The target is a cupin type-2 domain-containing protein.

Target sequence: MDKANIFGNLAKDLTREQFEPIVSTDGVLVERITSKAHVTPAGQWYDQERSEWVMVMQGAAKLEFETGEMLLLKQGDYVNIDSHVKHRVAWTCEQAETIWLAVHY

Starting nanobody, numbered sequentially along the chain: QVQLVESGGGLVQAGGSLRLSCAASGSTDDFYAMGWYRQAPGKQRELVATIYNNGLINYADSVKGRFTISRDNAKNTVYLQMNSLKPEDTAVYYCRHELPDGLGRRHYWGQGTQVTVSS

Backbone model:
């Protein structure tokens, strides 16, 4: 087994969000997501078969839900999103990388 | 337009082997994940194996030790080597490729290839 740091070895090209799988089993996917100034286009929604627990490890982001609810997440904030709950990334910090830890179950 | 084409299915006796292939055309982008699913008559489609762009691999418990997934990024092709086949492996096998983008993990499905394992 090898130790790693969620803040280390970040992708250099962040013109699009970068997704890096860490652990995958039949029931769980753990991934690091790195974003900078990313926005899901308005009218487009994530609609995922698995539930997702996601935490902002660094930076800041806003999630928008189809209900119109907006959720600001700062460092250390997390949320659980049930399967098929439509959401999008409405904003991520433009001045620094936002690092997410996501668990799909 | 990305199109996925499976090949390598067929009829095989129990204990035998098959190798499935799935080639992607119409795009040269690296895929985040390439994988295989299967659906037996009257059952829901289930995951068989996934291989990610960083080499991480996941197998369903029912195929661990018997199936091996691999990918050839230069050909945008994923393979499934199926050994020690059992009658319960009989299904239509579908490949699935996922893009590495932030649009809800867009994905493509192949048309499916039949695998039949006789006792």

All structures and outcomes here are computed, not measured, with each effect drawn from a comparison of predicted interfaces.

The first candidate carries Y32M/D101E. In CDR1, Y32 lies against target F19 and P21 and hydrogen-bonds to target E31, while D101 in CDR3 only grazes F19. The candidate is predicted to bind much more weakly, and the starting design remains the template, the running best on which mutations are made. No reliable pose emerges. Methionine has neither tyrosine's ring nor its hydroxyl, a plausible cause, though D101E may contribute.

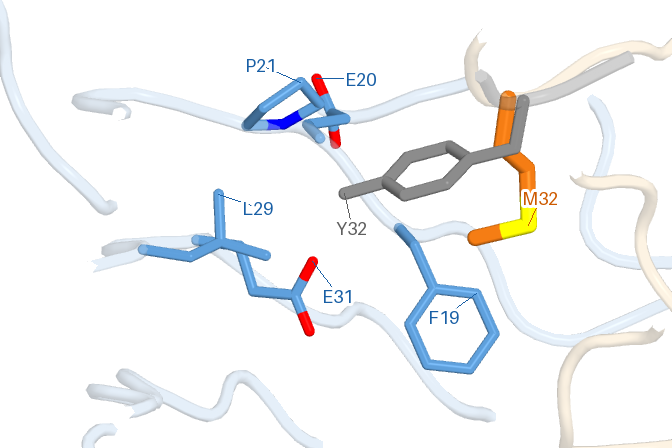
Y32M near target F19, P21 and E31, with the old side chain gray, the new one orange and target residues blue. The close-ups each come from a single predicted structure, whose polar contacts are dashed; the text counts only contacts that most of the models share.

Next comes N53Y/G102N. N53 in CDR2 just brushes target P21, and G102 in CDR3 makes a backbone hydrogen bond to target Y46. This pair comes out ahead in the prediction and becomes the template. Y53 rests on P21 and hydrogen-bonds to the backbone of target F19. N102 keeps the backbone bond and adds packing against target H38 and Y46. Both larger side chains seem to reach unused surface, so either could supply the gain.

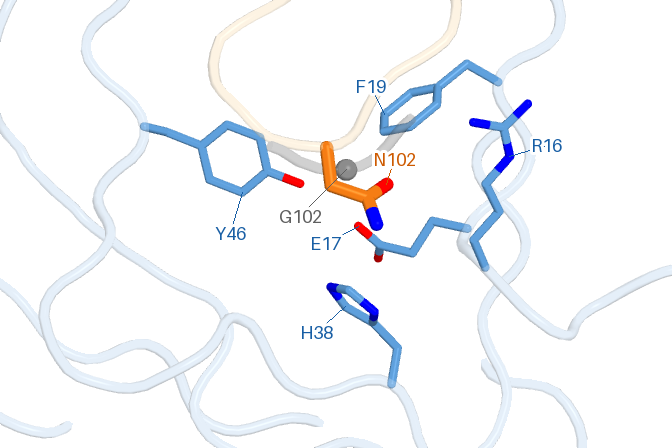
G102N with target H38, Y46 and nearby residues.

N54S/L103G shortens two side chains. N54 in CDR2 packs against target P21 and hydrogen-bonds to its backbone, and L103 in CDR3 leans on target Q44. Predicted binding is weaker. S54 hardly reaches P21, and G103 only skims target Q44, W45 and Y46. The binder's N102 trades its hold on Y46 for packing on target P41. Serine is probably too short to stand in for asparagine, and glycine may loosen the loop as well as removing bulk.

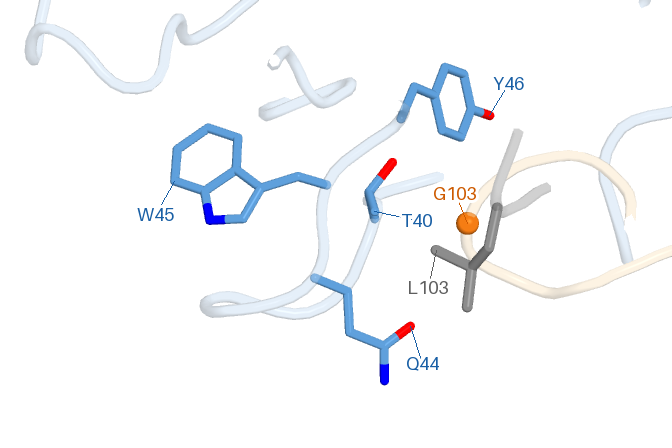
L103G beside target T40, Q44, W45 and Y46.

Y32I/R105Y alters two residues that both touch target F19 and E31: Y32 reaches E31 through a hydrogen bond, and R105 in CDR3 through a salt bridge. The candidate falls far behind in the prediction and has no dependable pose. Losing both partners of that carboxylate is a likely reason, since isoleucine cannot hydrogen-bond through its side chain and tyrosine has no positive charge.

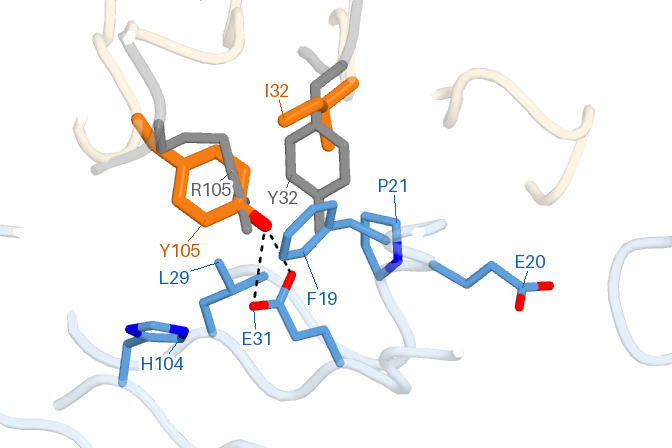
Y32I/R105Y around target F19, P21, E31 and H104.

G104S/R105Y replaces the same arginine, this time along with the binder's G104, which lightly touches target Y46. It is predicted to bind more weakly than the template. S104 grazes target D47, while Y105 makes no lasting contact, so the salt bridge and F19 packing are gone. A pose survives here, which suggests that Y32I had much to do with the previous candidate's larger drop.

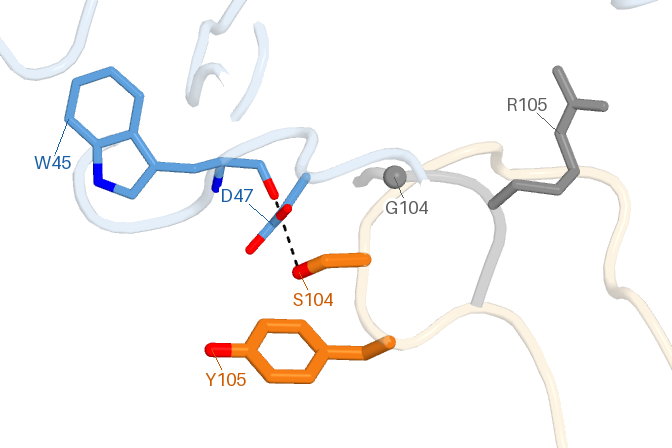
G104S/R105Y near target W45 and D47, with the old binder laid onto the new pose.

Y32H/R96Y puts histidine in place of the tyrosine that meets target F19, P21 and E31, and changes R96 at the base of CDR3, which has no steady target contact. Much weaker binding is predicted, with no trustworthy pose. Histidine is aromatic and polar, but may be too short to span the same partners. R96Y could also disturb the support of the loop.

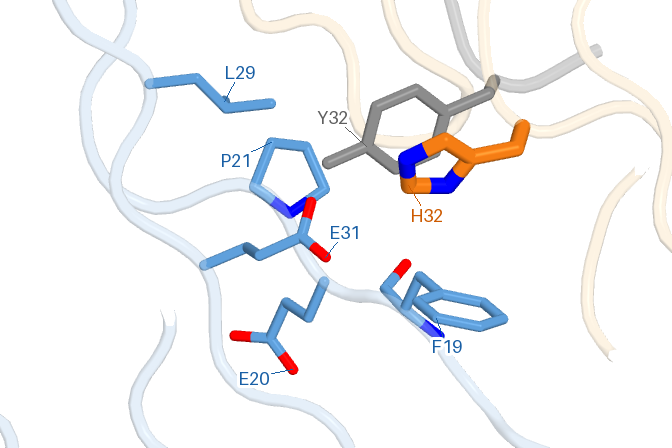
Y32H with target F19, P21 and E31.

In Y52H/R96K, the same noncontacting arginine changes together with Y52 of CDR2, which covers target P21, S24 and L29 and hydrogen-bonds to S24. The prediction puts this candidate far behind and cannot place it with confidence. A smaller, more polar ring probably suits the proline and leucine surface less well, although an indirect effect of R96K remains possible.

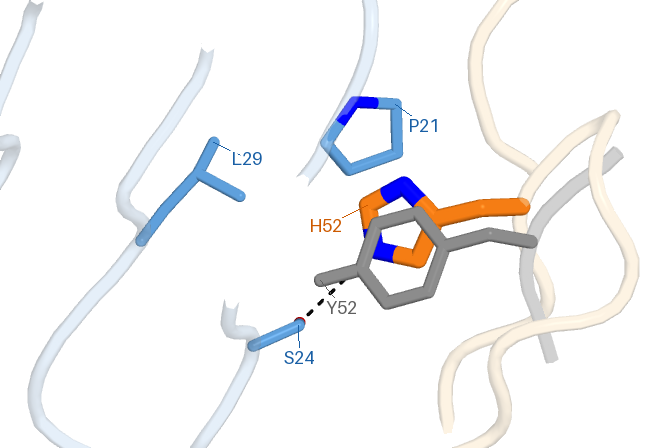
Y52H facing target P21, S24 and L29.

D30Y/P100V changes a CDR1 residue and a CDR3 residue, neither in steady contact with the target. The candidate is predicted to bind more tightly and takes over as the template. V100 now packs against target F19, while Y30 still has no regular partner. The binder's R105 picks up packing on target Y46, and N102 lets go of that residue. Valine's nonpolar contact is an attractive explanation, and removing proline may also let CDR3 settle differently.

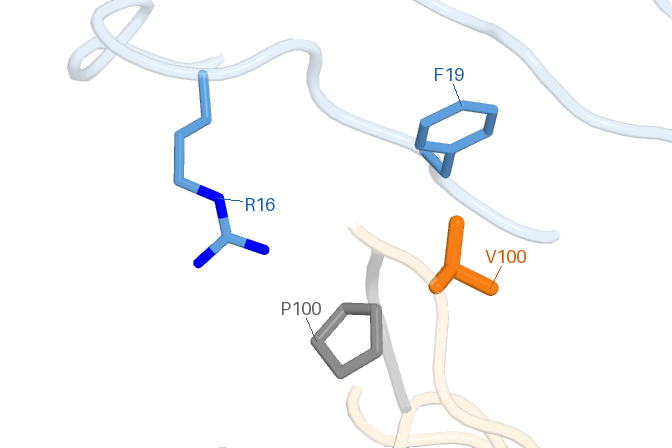
P100V near target R16 and F19.

L99Q/H107Y is confined to CDR3, where L99 has no consistent target contact and H107 brushes target E49. It comes out ahead in the prediction, and both mutations join the template. Neither new side chain holds the target steadily, but contacts shift elsewhere. The binder's Y30 packs on target R16, the backbone of D101 hydrogen-bonds to target Y46, and N102 bonds to the backbone of target V39, while R105 leaves Y46. The benefit appears indirect, perhaps through loop shape.

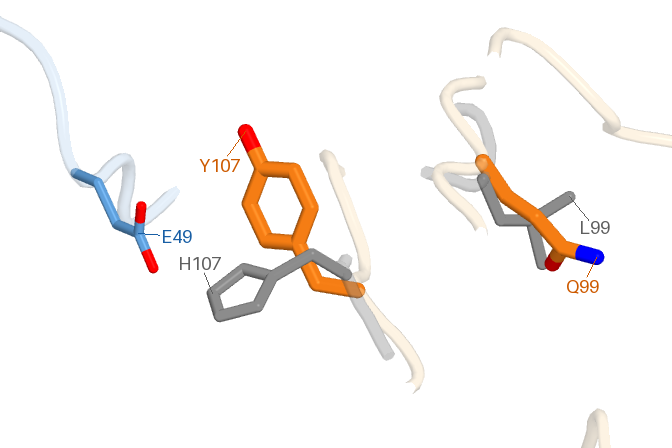
L99Q/H107Y with target E49.

G104D/Y107R introduces opposite charges into CDR3, at a glycine that skims target Y46 and a tyrosine with no steady partner. This candidate is predicted to bind far more weakly. R107 does pack against target E49 and form a salt bridge with it, but D104 still only grazes Y46, and the binder's N102 exchanges its bond to target V39 for packing on target H38. The loop may need glycine's flexibility at 104, and the new ion pair evidently does not make up for what is lost.

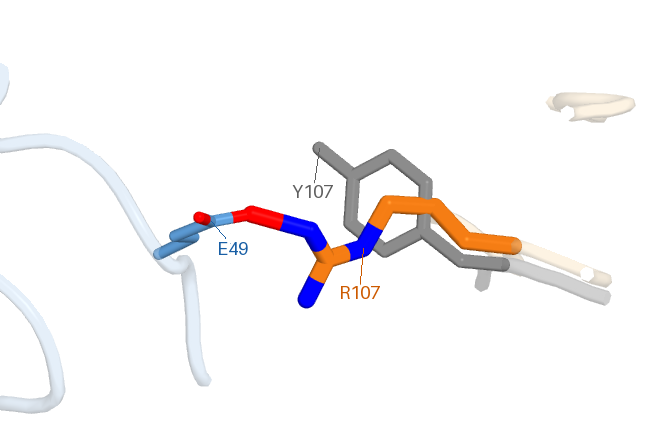
Y107R beside target E49.

Y30D/Q99E restores the original aspartate where Y30 rests on target R16, and makes the noncontacting Q99 acidic. The prediction is essentially level, so the template stays. D30 forms a salt bridge with R16, and E99 has no steady contact. Target R16 seems to accept either a ring or a carboxylate, which hints that the earlier gain from D30Y/P100V owed more to the valine.

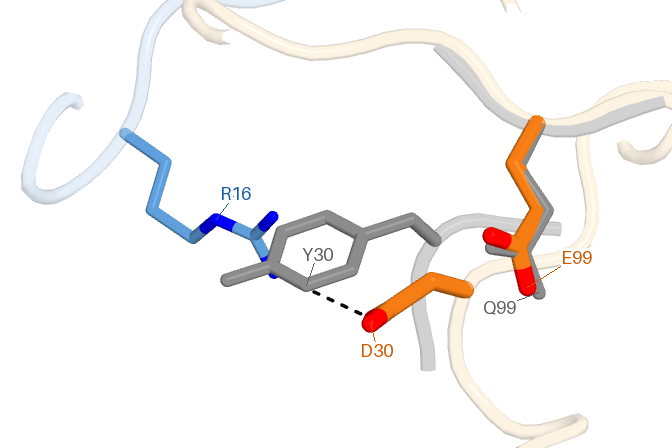
Y30D/Q99E with target R16.

N58Y/R105K spans two loops. N58 in CDR2 lies against target S24 and T25. In the current template, R105 forms its salt bridge with target E31, hydrogen-bonds to target Q48 and H104, and packs on Q48. The candidate comes out far behind in the prediction. Y58 keeps the old packing and adds packing and hydrogen bonding with target D26, while K105 retains only the salt bridge. The binder also loses its framework contact from L47 to D26, and the bonds from D101 to target Y46 and N102 to target V39. Lysine probably cannot replace arginine's broad hydrogen-bonding group, though the bulkier Y58 may also shift the binder.

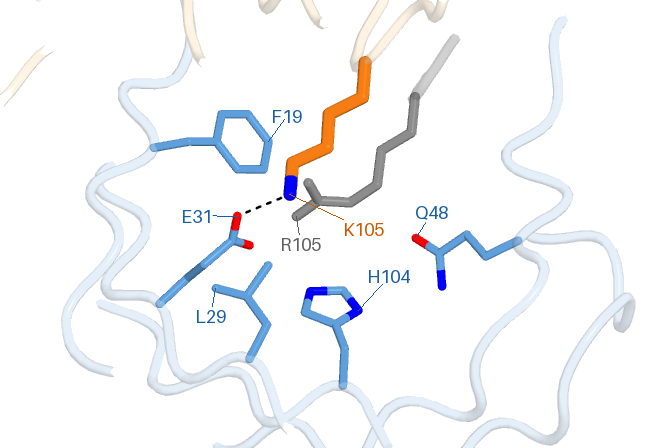
R105K among target F19, E31, Q48 and H104.

D101I/N102V makes the tip of CDR3 nonpolar. D101 bonds through its backbone to target Y46, and N102 bonds to the backbone of target V39 and, through its own backbone, to target T40. Predicted binding is much weaker. I101 has no steady contact, and V102 merely brushes target P41 and Y46. The binder's L103 gains packing on target Q44, but R105 loses its bond to target H104. Valine lacks asparagine's amide, and neighboring beta-branched residues may resist the turn that the backbone bonds require.

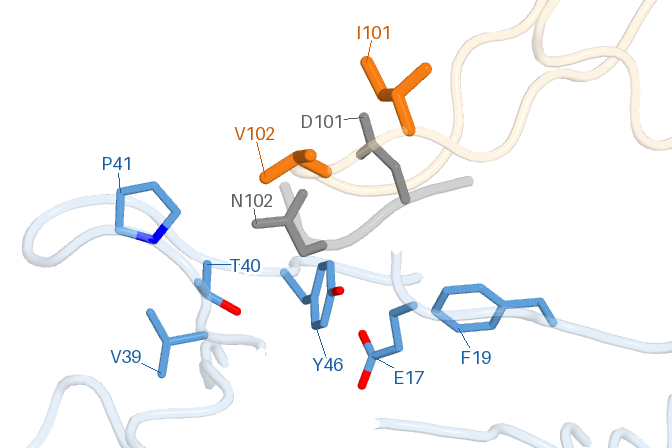
D101I/N102V near target V39, T40, P41 and Y46.

L56D/R105S acts on L56 in CDR2, which lies along target P21, I22 and V23, and on the arginine linking target E31, Q48 and H104. The candidate is predicted to bind much more weakly, and no convincing pose is found. Aspartate would put a charge against a nonpolar strand, and serine is too short to reach arginine's partners. Either could be costly.

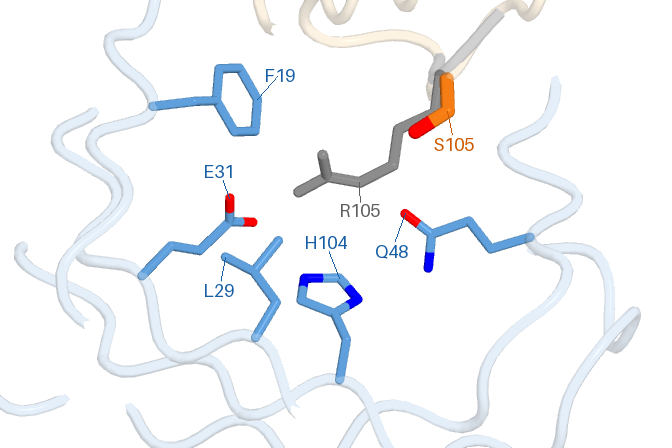
R105S laid onto the earlier design's pose, with target E31, Q48 and H104.

Y32M/N54H changes two residues that meet at target P21. Y32 also contacts target F19 and E31, and N54 bonds to the proline's backbone. The pair lands far behind in the prediction, without a reliable pose. Y32M has now given this result with different companions, which points toward the missing tyrosine and leaves histidine at 54 hard to judge.

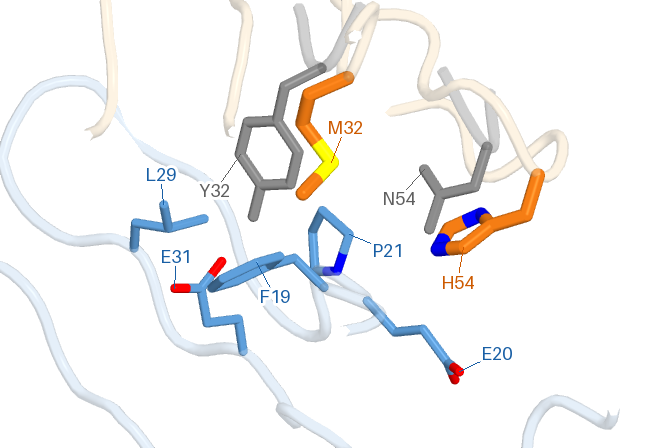
Y32M/N54H around target F19, P21 and E31.

D29Y/Y32V stays within CDR1, where D29 makes a backbone hydrogen bond to target R16 and Y32 holds target F19, P21 and E31. Far weaker binding is predicted, and the pose is again uncertain. Like the other replacements at 32, valine probably cannot combine broad packing with a bond to E31. The effect of D29Y cannot be separated out.

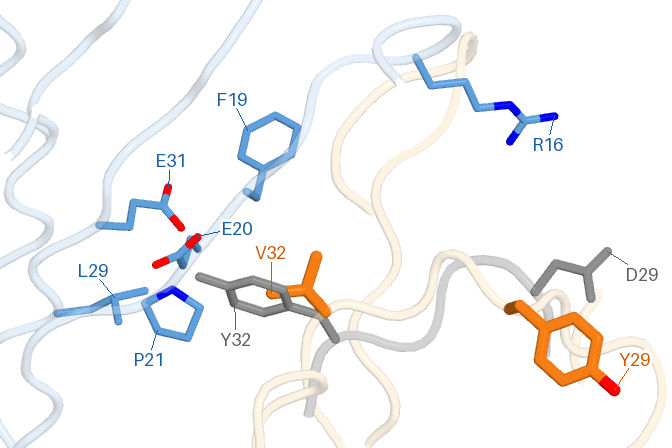
D29Y/Y32V with target R16, F19, P21 and E31.

Y52H/D101V revisits the tyrosine on target P21, S24 and L29, together with the aspartate whose backbone bonds to target Y46. It trails far behind the template in the prediction. H52 keeps the P21 and S24 contacts, including the hydrogen bond, but misses L29. V101 has no steady contact, and the binder's N102 and L103 lose their hold on target V39, T40 and P41. This resembles the result with D101I/N102V, suggesting that a branched nonpolar residue at 101 unsettles the loop tip.

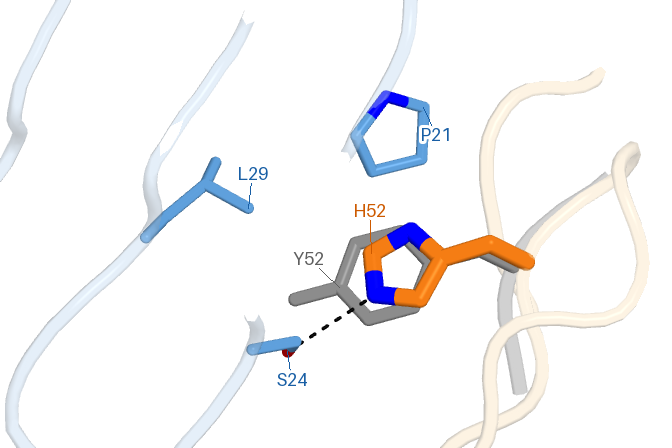
Y52H against target P21, S24 and L29.

Y52V/V100F shrinks the residue covering target P21, S24 and L29 and enlarges the one on target F19. The candidate is predicted to bind much more weakly and cannot be positioned reliably. Valine at 52 offers neither tyrosine's reach nor its hydroxyl, and phenylalanine at 100 may crowd F19.

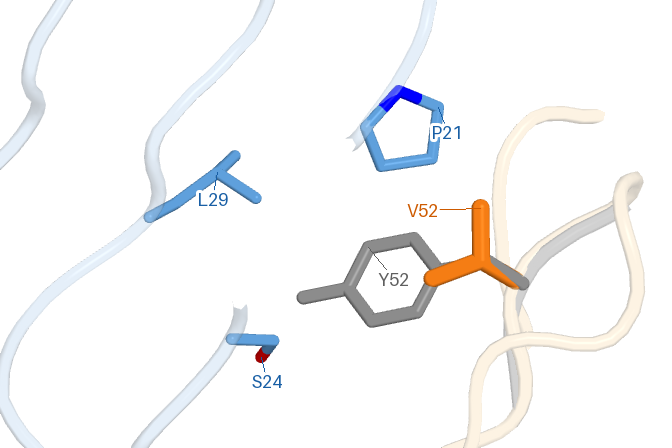
Y52V laid onto the earlier design's pose, with target P21, S24 and L29.

The best design overall is the template carrying D30Y/N53Y/L99Q/P100V/G102N/H107Y. It is predicted to bind much more tightly than the starting nanobody, and its interface is modelled with confidence.

Final sequence: QVQLVESGGGLVQAGGSLRLSCAASGSTDYFYAMGWYRQAPGKQRELVATIYYNGLINYADSVKGRFTISRDNAKNTVYLQMNSLKPEDTAVYYCRHEQVDNLGRRYYWGQGTQVTVSS

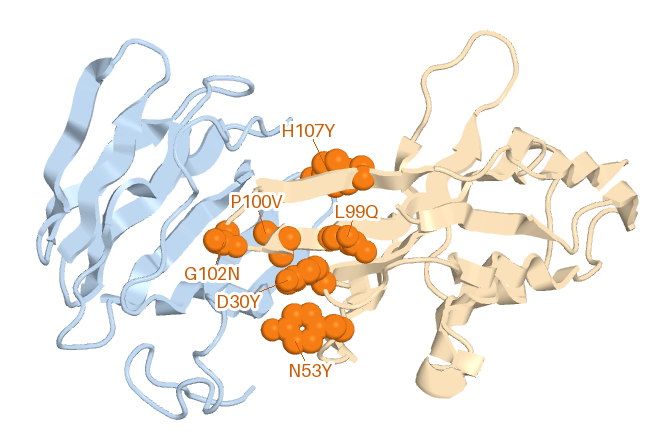
The final complex, with the target pale blue, the binder pale orange and side chains that differ from the start as orange spheres.

The predictions favor a binder that covers the target's strand surface around F19 and P21 with rings and nonpolar side chains while satisfying E31. Because mutations came in pairs, the preferences at single positions are inferences. The best supported are tyrosine at binder positions 32 and 52, for wide packing plus hydrogen bonds to target E31 and S24, and arginine at 105, which links target E31, Q48 and H104. Around them, the favored design has Y53 and N54 bonding to the target backbone, a nonpolar L56 along target P21 to V23, N58 on target S24 and T25, and a compact V100 on target F19.

Against the target loops at V39 to P41 and Y46, the predictions favor a CDR3 tip that keeps D101, N102, L103 and G104. There is more freedom at binder position 30, where tyrosine or aspartate can meet target R16, and at 99, where glutamine and glutamate appear comparable. The changes to avoid are shrinking the central tyrosines, replacing R105 even with lysine, placing a charge at 56 and putting branched nonpolar residues at 101 or 102. New contacts with target E49 or D26 come only in candidates predicted to bind far more weakly, so an added bond is best judged by whether the CDR3 tip keeps its hold.